# Substitutions in a minibinder against a DUF2849 protein

The target was a DUF2849 domain-containing protein from Neokomagataea. Its binding site combined loops and short strands with neighbouring helices.

Target sequence: MKRALRVGAGEGVVITANRLLDGAIVWLAADDIWLTRMQRANVFEPEAAVERVSALQSRAQSDGVVGIYEIAVRPEETGPMPVTMRERIRAFGPTVHPQFAYTAQEGVGA

Starting minibinder, 66 residues: SFRRIIRVFRRIAFDGLFGYGRSIEELEEFYNAFKNYLKKEIKDEGEREKGLKELEKAYKRFKKLL

The predicted pose of the binder on its target:
């Protein structure tokens, strides 16, 4: 069951989806481009976001995305910050892990 | 290849249903989006048909869990 979005005072809405190519999490930025970092995501008023999500559904396939939905954010100096922990983890969960760096190390010459 | 696309579908569907509270209707939308994506992305008819069958199989498994 899809949960209704609640937006509090001083909060805005960003639009997110998954990229079909590789499943990457993306956020809608200016000019309806999808970025892999939410720092420059466009922040909407709640009603505007609802209308935009509806319009984006017809372009989802050609934009190469799926699962378009809105989330509540607070404006912060570094960019919009998701209100819920679930969405914070989605946006900023494990990024670079030390083990990943070491598993990418090159052979004996290095 | 279609195997990568199926893996992406499984990950997105799993995370959506069990991590982000998405509905079974949204699962069907995911399925249709990936079906269309397979049709456009996989040029070889045989590979495309294999991919579509595997996608449907994965979709049905998710539906059984719900």
């Amino acid at each position: 069951m899809k949960r209704a979005l609640r937006v509090g005072a001083g909060e805005g809405v960003v639009i997110t989806a998954n990229r079909l190519l590789d499943g990457a999490i993306v956020w809608l930025a200016a000019d309806d481009i999808w970025l892999t970092r939410m720092q420059r995501a466009n922040v909407f008023e709640p009603e505007a976001a609802v209308e935009r999500v509806s319009a984006l559904q017809s372009r989802a396939q050609s934009d190469g995305v799926v699962g378009i939905y809105e989330i509540a954010v607070r404006p912060e100096e570094t960019g919009p910050m998701p209100v819920t922990m679930r969405e914070r983890i989605r946006a900023f969960g494990p990024t670079v892990h030390p083990q990943f760096a070491y598993t990418a190390q090159e052979g004996v010459g290095a | 290849s279609f195997r990568r696309i199926i893996r992406v579908f499984r990950r997105i569907a799993f995370d959506g249903l069990f991590g982000y509270g998405r509905s079974i209707e949204e699962l069907e939308e995911f399925y249709n989006a990936f079906k269309n994506y397979l049709k456009k992305e996989i040029k070889d008819e045989g590979e495309r048909e294999k991919g579509l069958k595997e996608l449907e199989k994965a979709y049905k498994r998710f539906k059984k869990l719900l």

All structures and outcomes described here were computed, and none was measured experimentally.

The binder's first helix ran past target Asn18 and the Leu21–Gly23 stretch, ending near target Arg86 and Arg90. A connecting loop met target Gly67 and Tyr69, and the second helix covered target Leu20, Gln61 and Val66. Each mutant was compared with its parent, the best design up to that point.

## 1. R11F+I12S+F30N

This mutant was predicted to weaken binding greatly. In the parent, binder Arg11 hydrogen-bonded to the backbone of target Asp22, Ile12 lay against target Asn18 and Gly23, and Phe30 covered target Val66 and Gly67. The mutant could not be placed reliably. Losing a hydrogen-bond donor along with nonpolar bulk was a plausible cause.

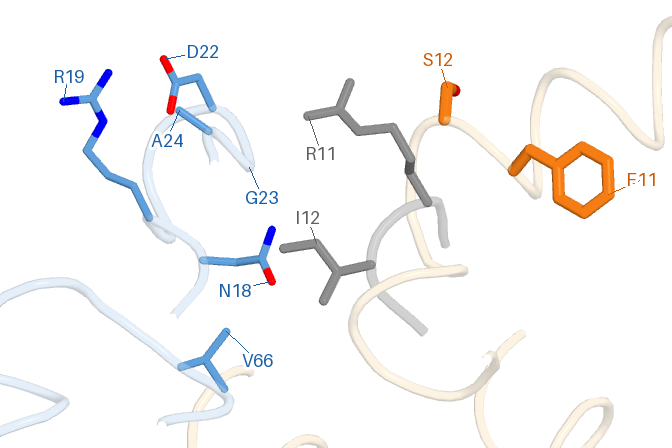
R11F and I12S overlaid on the parent's pose, with old side chains gray, new ones orange, and target residues including Asn18, Asp22 and Gly23 blue. Here and below, any dashes link polar atoms that lie close in one sampled model; some don't hold up in repeat predictions, and the text doesn't count them.

## 2. R4F+A33T

Predicted binding fell sharply with this pair. In the binder's first helix, Phe4 rested on target Asp22 but could not replace Arg4's hydrogen bond to the backbone of target Leu21. In the second, Thr33 still touched target Val66 but lacked Ala33's backbone hydrogen bond to target Gln61. The binder shifted, and its new contacts apparently did not repay the losses.

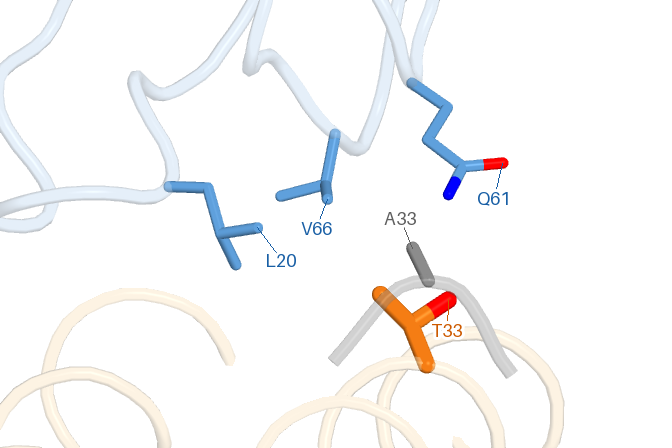
A33T beside target Leu20, Gln61 and Val66.

## 3. R4A+R11I

Replacing both arginines was predicted to weaken binding severely. They had reached from the binder's first helix to the backbone of target Leu21 and Asp22, donating hydrogen bonds that alanine and isoleucine side chains cannot. That loss may explain why no dependable pose emerged.

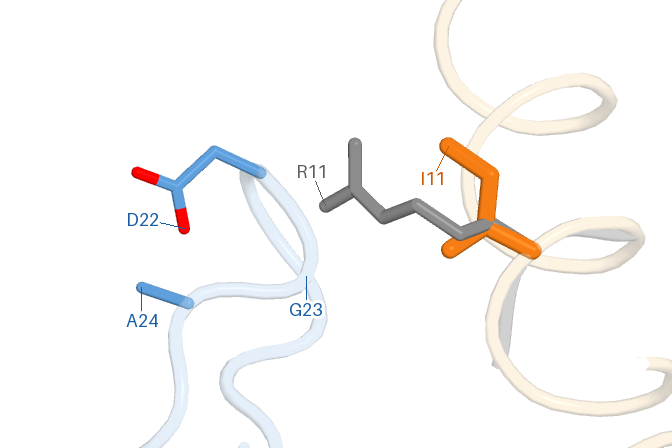
R11I overlaid on the parent's pose, near target Asp22, Gly23 and Ala24.

## 4. R4M+A33E

Much weaker binding was predicted here. Binder Met4 found no steady partner in place of Arg4's bond to target Leu21. Binder Glu33 stayed on target Val66 and bonded to the Gly67 backbone, but the bond to target Gln61 disappeared. As the pose shifted, binder Arg22 left target Gly67 and Tyr69, so the damage may have spread beyond the substituted positions.

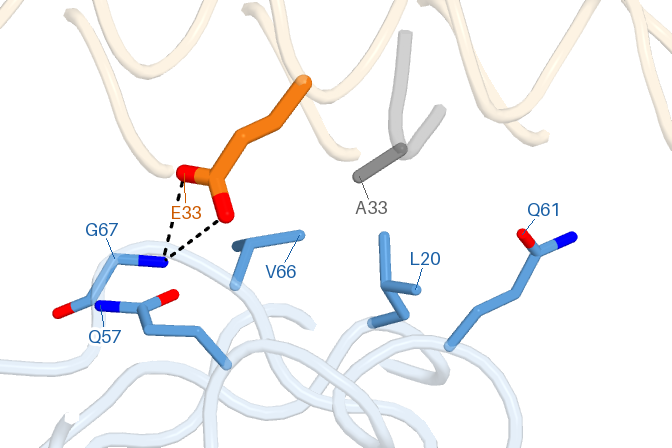
A33E among target Gln61, Val66 and Gly67.

## 5. R4H+G21V+F34I

These substitutions brought a large predicted loss of binding, and the pose became uncertain. Histidine probably lacked binder Arg4's reach to target Leu21, while isoleucine offered target Leu20 less surface than binder Phe34 had. Binder Gly21 had only grazed target Arg3 and Arg86, though valine could have strained the loop there.

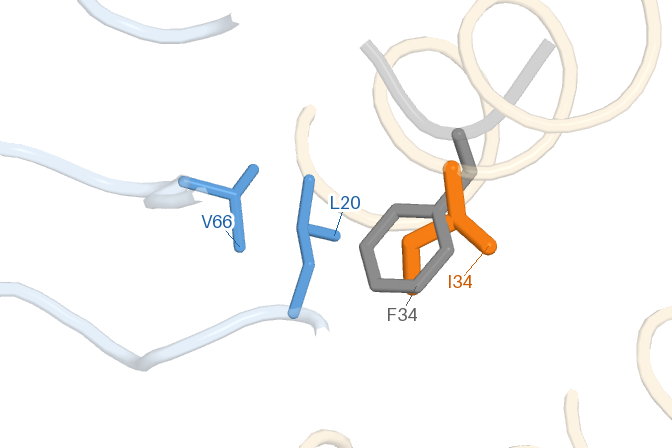
F34I with target Leu20 and Val66.

## 6. A33Q+F34T

This second-helix pair was predicted to weaken binding substantially. Binder Ala33 had sat against target Val66, and Phe34 against target Leu20. Polar replacements presumably suited this hydrophobic patch poorly, although there was no trustworthy pose to confirm it.

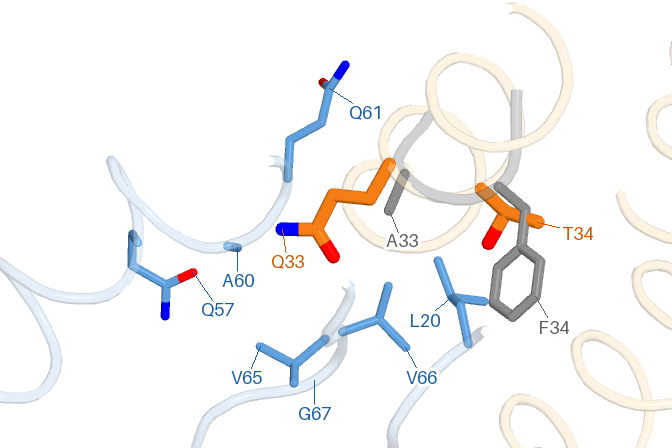
A33Q and F34T near target Leu20, Gln61 and Val66.

## 7. R22H+F30A+F34L

Modelled binding was far weaker, with no reliable placement. The parent's loop residue Arg22 had touched target Tyr69 and bonded to the Gly67 backbone, while binder Phe30 and Phe34 covered target Val66 and Leu20. Every replacement was smaller, which may have left the interface underfilled.

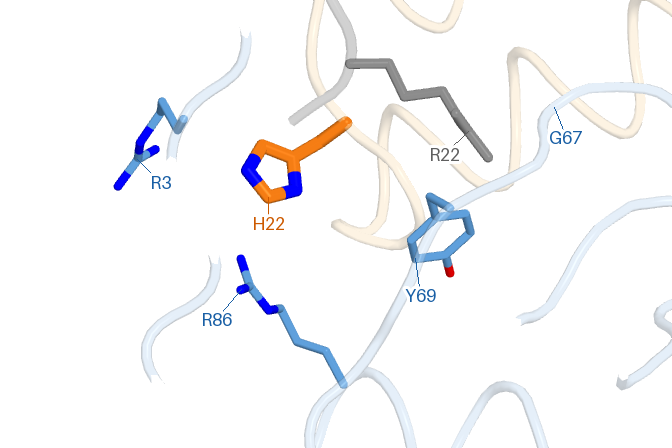
R22H beside target Gly67, Tyr69 and Arg86.

## 8. G21K+E26D+N36L

Predicted binding was essentially unchanged, and the parent was kept. Binder Lys21 and Asp26 made no steady target contact, and Leu36 leaned on target Gln61 as Asn36 had. Binder Arg22 lost its hold on target Gly67 but also moved away from the like charge of target Arg90, effects that may have offset each other.

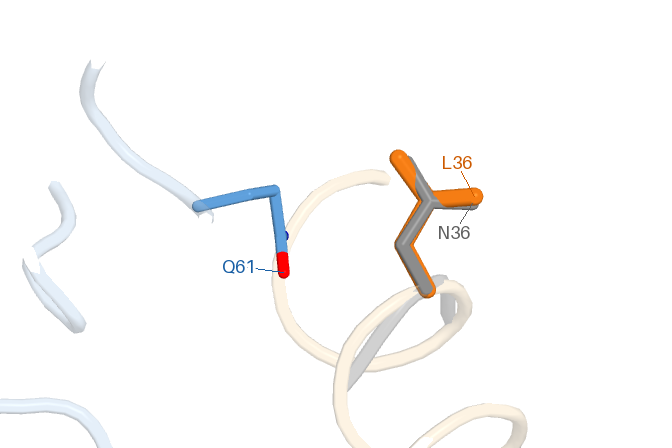
N36L next to target Gln61.

## 9. Y20E+N36K+Y37L

This combination was predicted to weaken binding markedly. Binder Tyr20 had lain against target Arg86 and Arg90, whereas Glu20 only brushed the surface despite its complementary charge. Binder Leu37 kept little of Tyr37's packing with target Leu20 and Leu21, and Lys36 lost touch with target Gln61. A new salt bridge from binder Asp15 to target Arg90 apparently could not compensate.

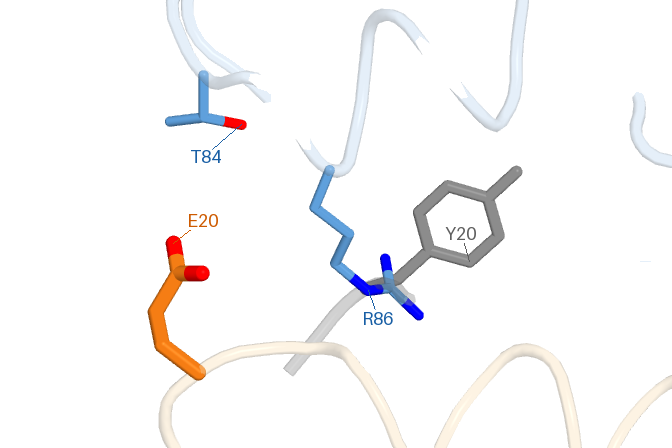
Y20E near target Thr84 and Arg86, with the parent overlaid on the mutant's pose.

## 10. R4W+G19D+N36L

A steep drop in binding was predicted, and no pose was convincing. Tryptophan removed the binder arginine that bonded to target Leu21, and aspartate replaced binder Gly19, whose backbone had bonded to target Arg86. Since N36L had been tolerated in mutant 8, the other substitutions were likelier causes.

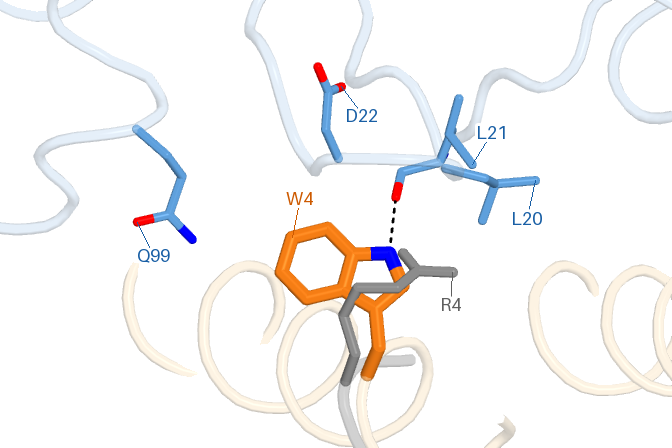
R4W by target Leu20, Leu21 and Asp22.

## 11. G16E+G19I+N36K

Together these were predicted to strengthen binding, and the mutant became the parent. Binder Gly16 had made no steady contact, but Glu16 reached from the first helix to hydrogen-bond with target Asn18 and form a salt bridge with target Arg90. Binder Ile19 lost the glycine's backbone bond to target Arg86, and Lys36 preserved contact with target Gln61. The new charge pair seemed the likeliest benefit, though it was not tested alone.

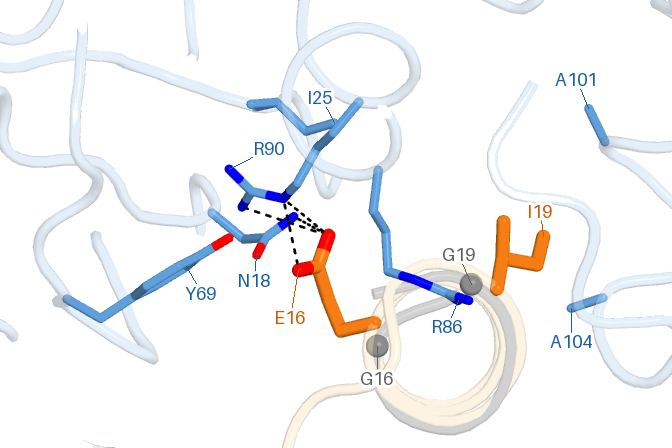
G16E and G19I near target Asn18, Arg86 and Arg90, with the previous parent overlaid on the new pose.

## 12. D15R+Y20M

Stronger binding was predicted, so both substitutions were carried forward. Where binder Asp15 had lacked a steady partner, Arg15 hydrogen-bonded to target Asn18 and the Gly23 backbone and lay against target Ile25. Binder Met20 kept the tyrosine's contact with target Arg90 and exchanged target Ile25 and Ile89 for Arg86 and Glu87.

Nearby, binder Arg22 switched its hydrogen bond from target Gly67 to Tyr69, and binder Glu16 lost its bond to target Asn18 but kept its salt bridge. That negative charge may have eased the repulsion between binder Arg15 and target Arg90.

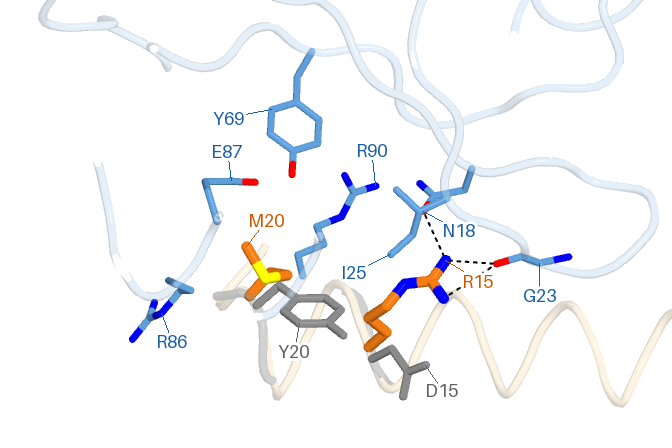
D15R and Y20M among target Asn18, Gly23, Ile25, Arg86, Glu87 and Arg90.

## 13. E16L+K36E

Against the new parent, this pair was predicted to weaken binding greatly. Binder Leu16 gave up the salt bridge to target Arg90, and neighbouring Arg15 lost its bonds to target Asn18 and Gly23. Binder Glu36 still touched target Gln61, which pointed toward position 16 without excluding an effect of the charge reversal at 36.

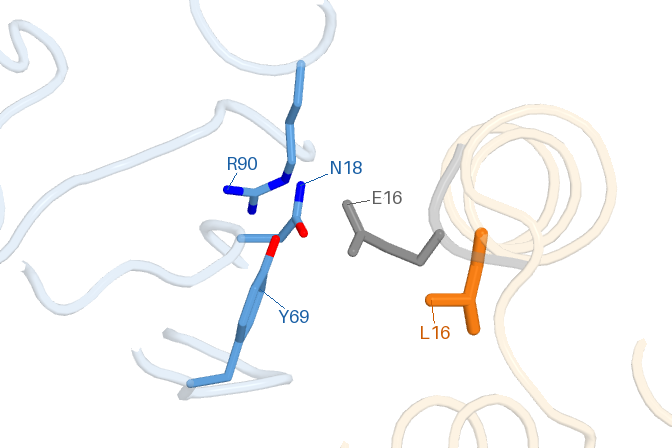
E16L with target Asn18, Tyr69 and Arg90.

## 14. V8A+K36Q

These substitutions left predicted binding about the same and were not kept. Binder Ala8 retained Val8's contact with target Asp22 but not Leu21, against which binder Arg4 now packed, perhaps compensating. Binder Gln36 met target Gln61 as lysine had.

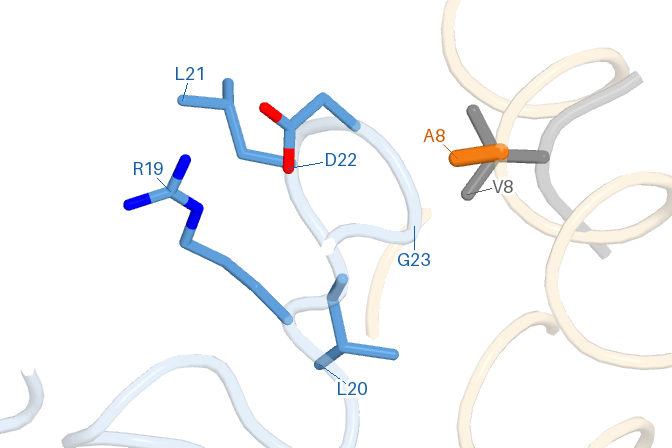
V8A beside target Leu21 and Asp22.

## 15. I12Y+E16K+A33T

Binding was predicted to be far weaker, and the binder's position was unresolved. Tyrosine may have been too bulky for binder Ile12's place against target Asn18 and Gly23. Lysine put a positive charge where binder Glu16 had paired with target Arg90, and threonine added a branch where binder Ala33 had met target Val66. Any of these could have contributed.

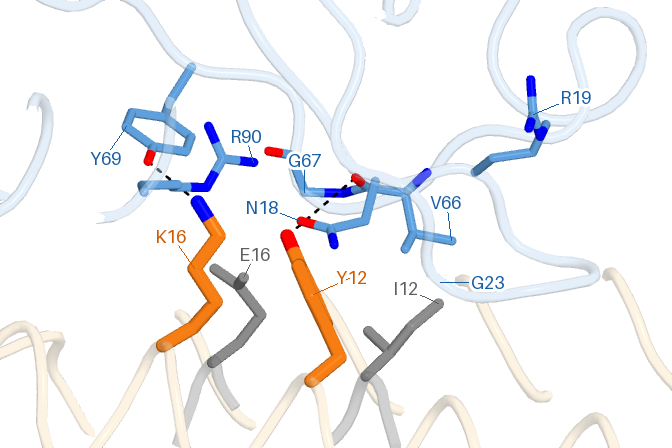
I12Y and E16K near target Asn18, Gly23 and Arg90.

## 16. R15I+I19D+M20E

This first-helix mutant was predicted to weaken binding sharply. Binder Asp19 formed salt bridges with target Arg3 and Arg86, but Ile15 could not make the arginine's hydrogen bonds and Glu20 lost the methionine's packing. Binder Arg22 also left target Tyr69. Extra charge pairs seemed a poor exchange for those contacts.

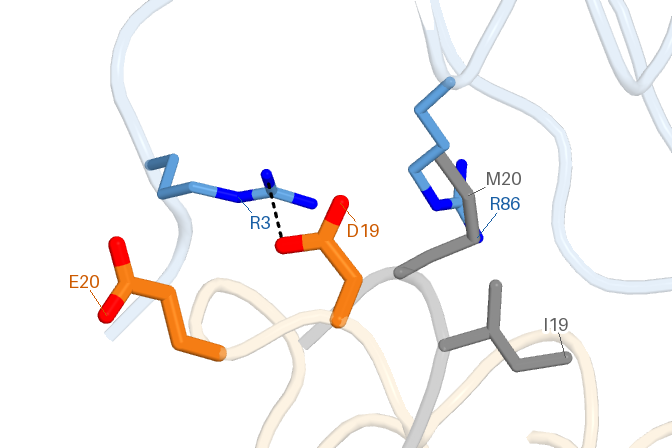
I19D and M20E near target Arg3 and Arg86, with the parent overlaid on the mutant's pose.

## 17. V8K+M20L+E29A

The prediction was for much weaker binding, without a credible pose. Lysine may have crowded binder Val8's spot against target Leu21 and Asp22, and branched leucine may have fitted along the target's arginines less well than binder Met20. Alanine also removed the side chain of binder Glu29, a second-helix residue that had touched target Val66 and bonded to the Gly67 backbone. The contacts could not separate these possibilities.

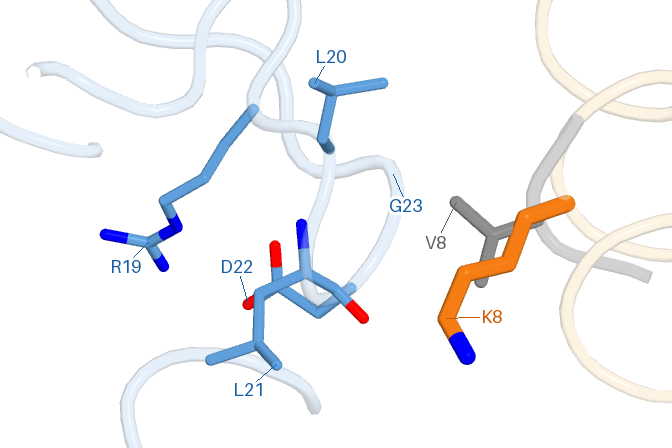
V8K by target Leu21, Asp22 and Gly23.

## The final design

The best design was mutant 12, carrying D15R+G16E+G19I+Y20M+N36K. It was predicted to bind far more strongly than the starting design, with a confidently modelled interface.

Final sequence: SFRRIIRVFRRIAFRELFIMGRSIEELEEFYNAFKKYLKKEIKDEGEREKGLKELEKAYKRFKKLL

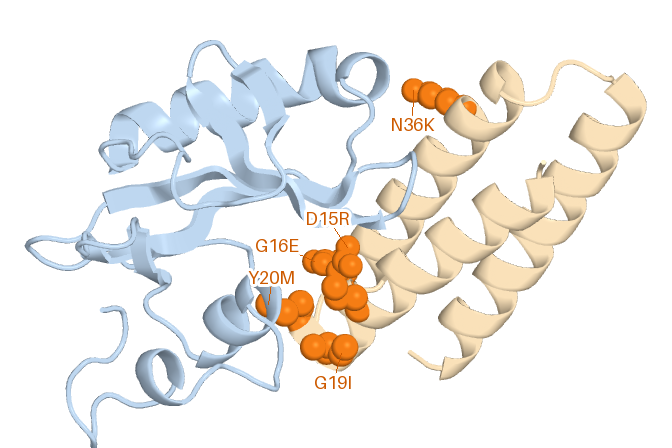
The final complex, with the target pale blue, the binder pale orange and side chains differing from the start as orange spheres.

## What this target wants from a binder

Along the binder's first helix, the predictions favored long hydrogen-bond donors, Arg4, Arg11 and Arg15, facing the target backbone from Leu21 to Gly23, with compact nonpolar residues at 8 and 12. They also favored an acidic Glu16 opposite target Arg90 and a flexible, nonpolar Met20 along target Arg86, Glu87 and Arg90. In the binder's loop, Arg22 bonded to target Tyr69 and paired with target Glu87.

On the second helix, the favored pattern was Phe30 and a small Ala33 against target Val66, aromatic Phe34 and Tyr37 over target Leu20, and Glu29 reaching the backbone of target Gly67. Binder position 36 accepted several side chains.

The predictions argued against removing the first helix's interface arginines, shrinking the second helix's aromatics, enlarging binder position 33, losing the acid at 16 or placing glutamate at 20. Because every mutant combined substitutions, each of these single-position preferences remained an inference.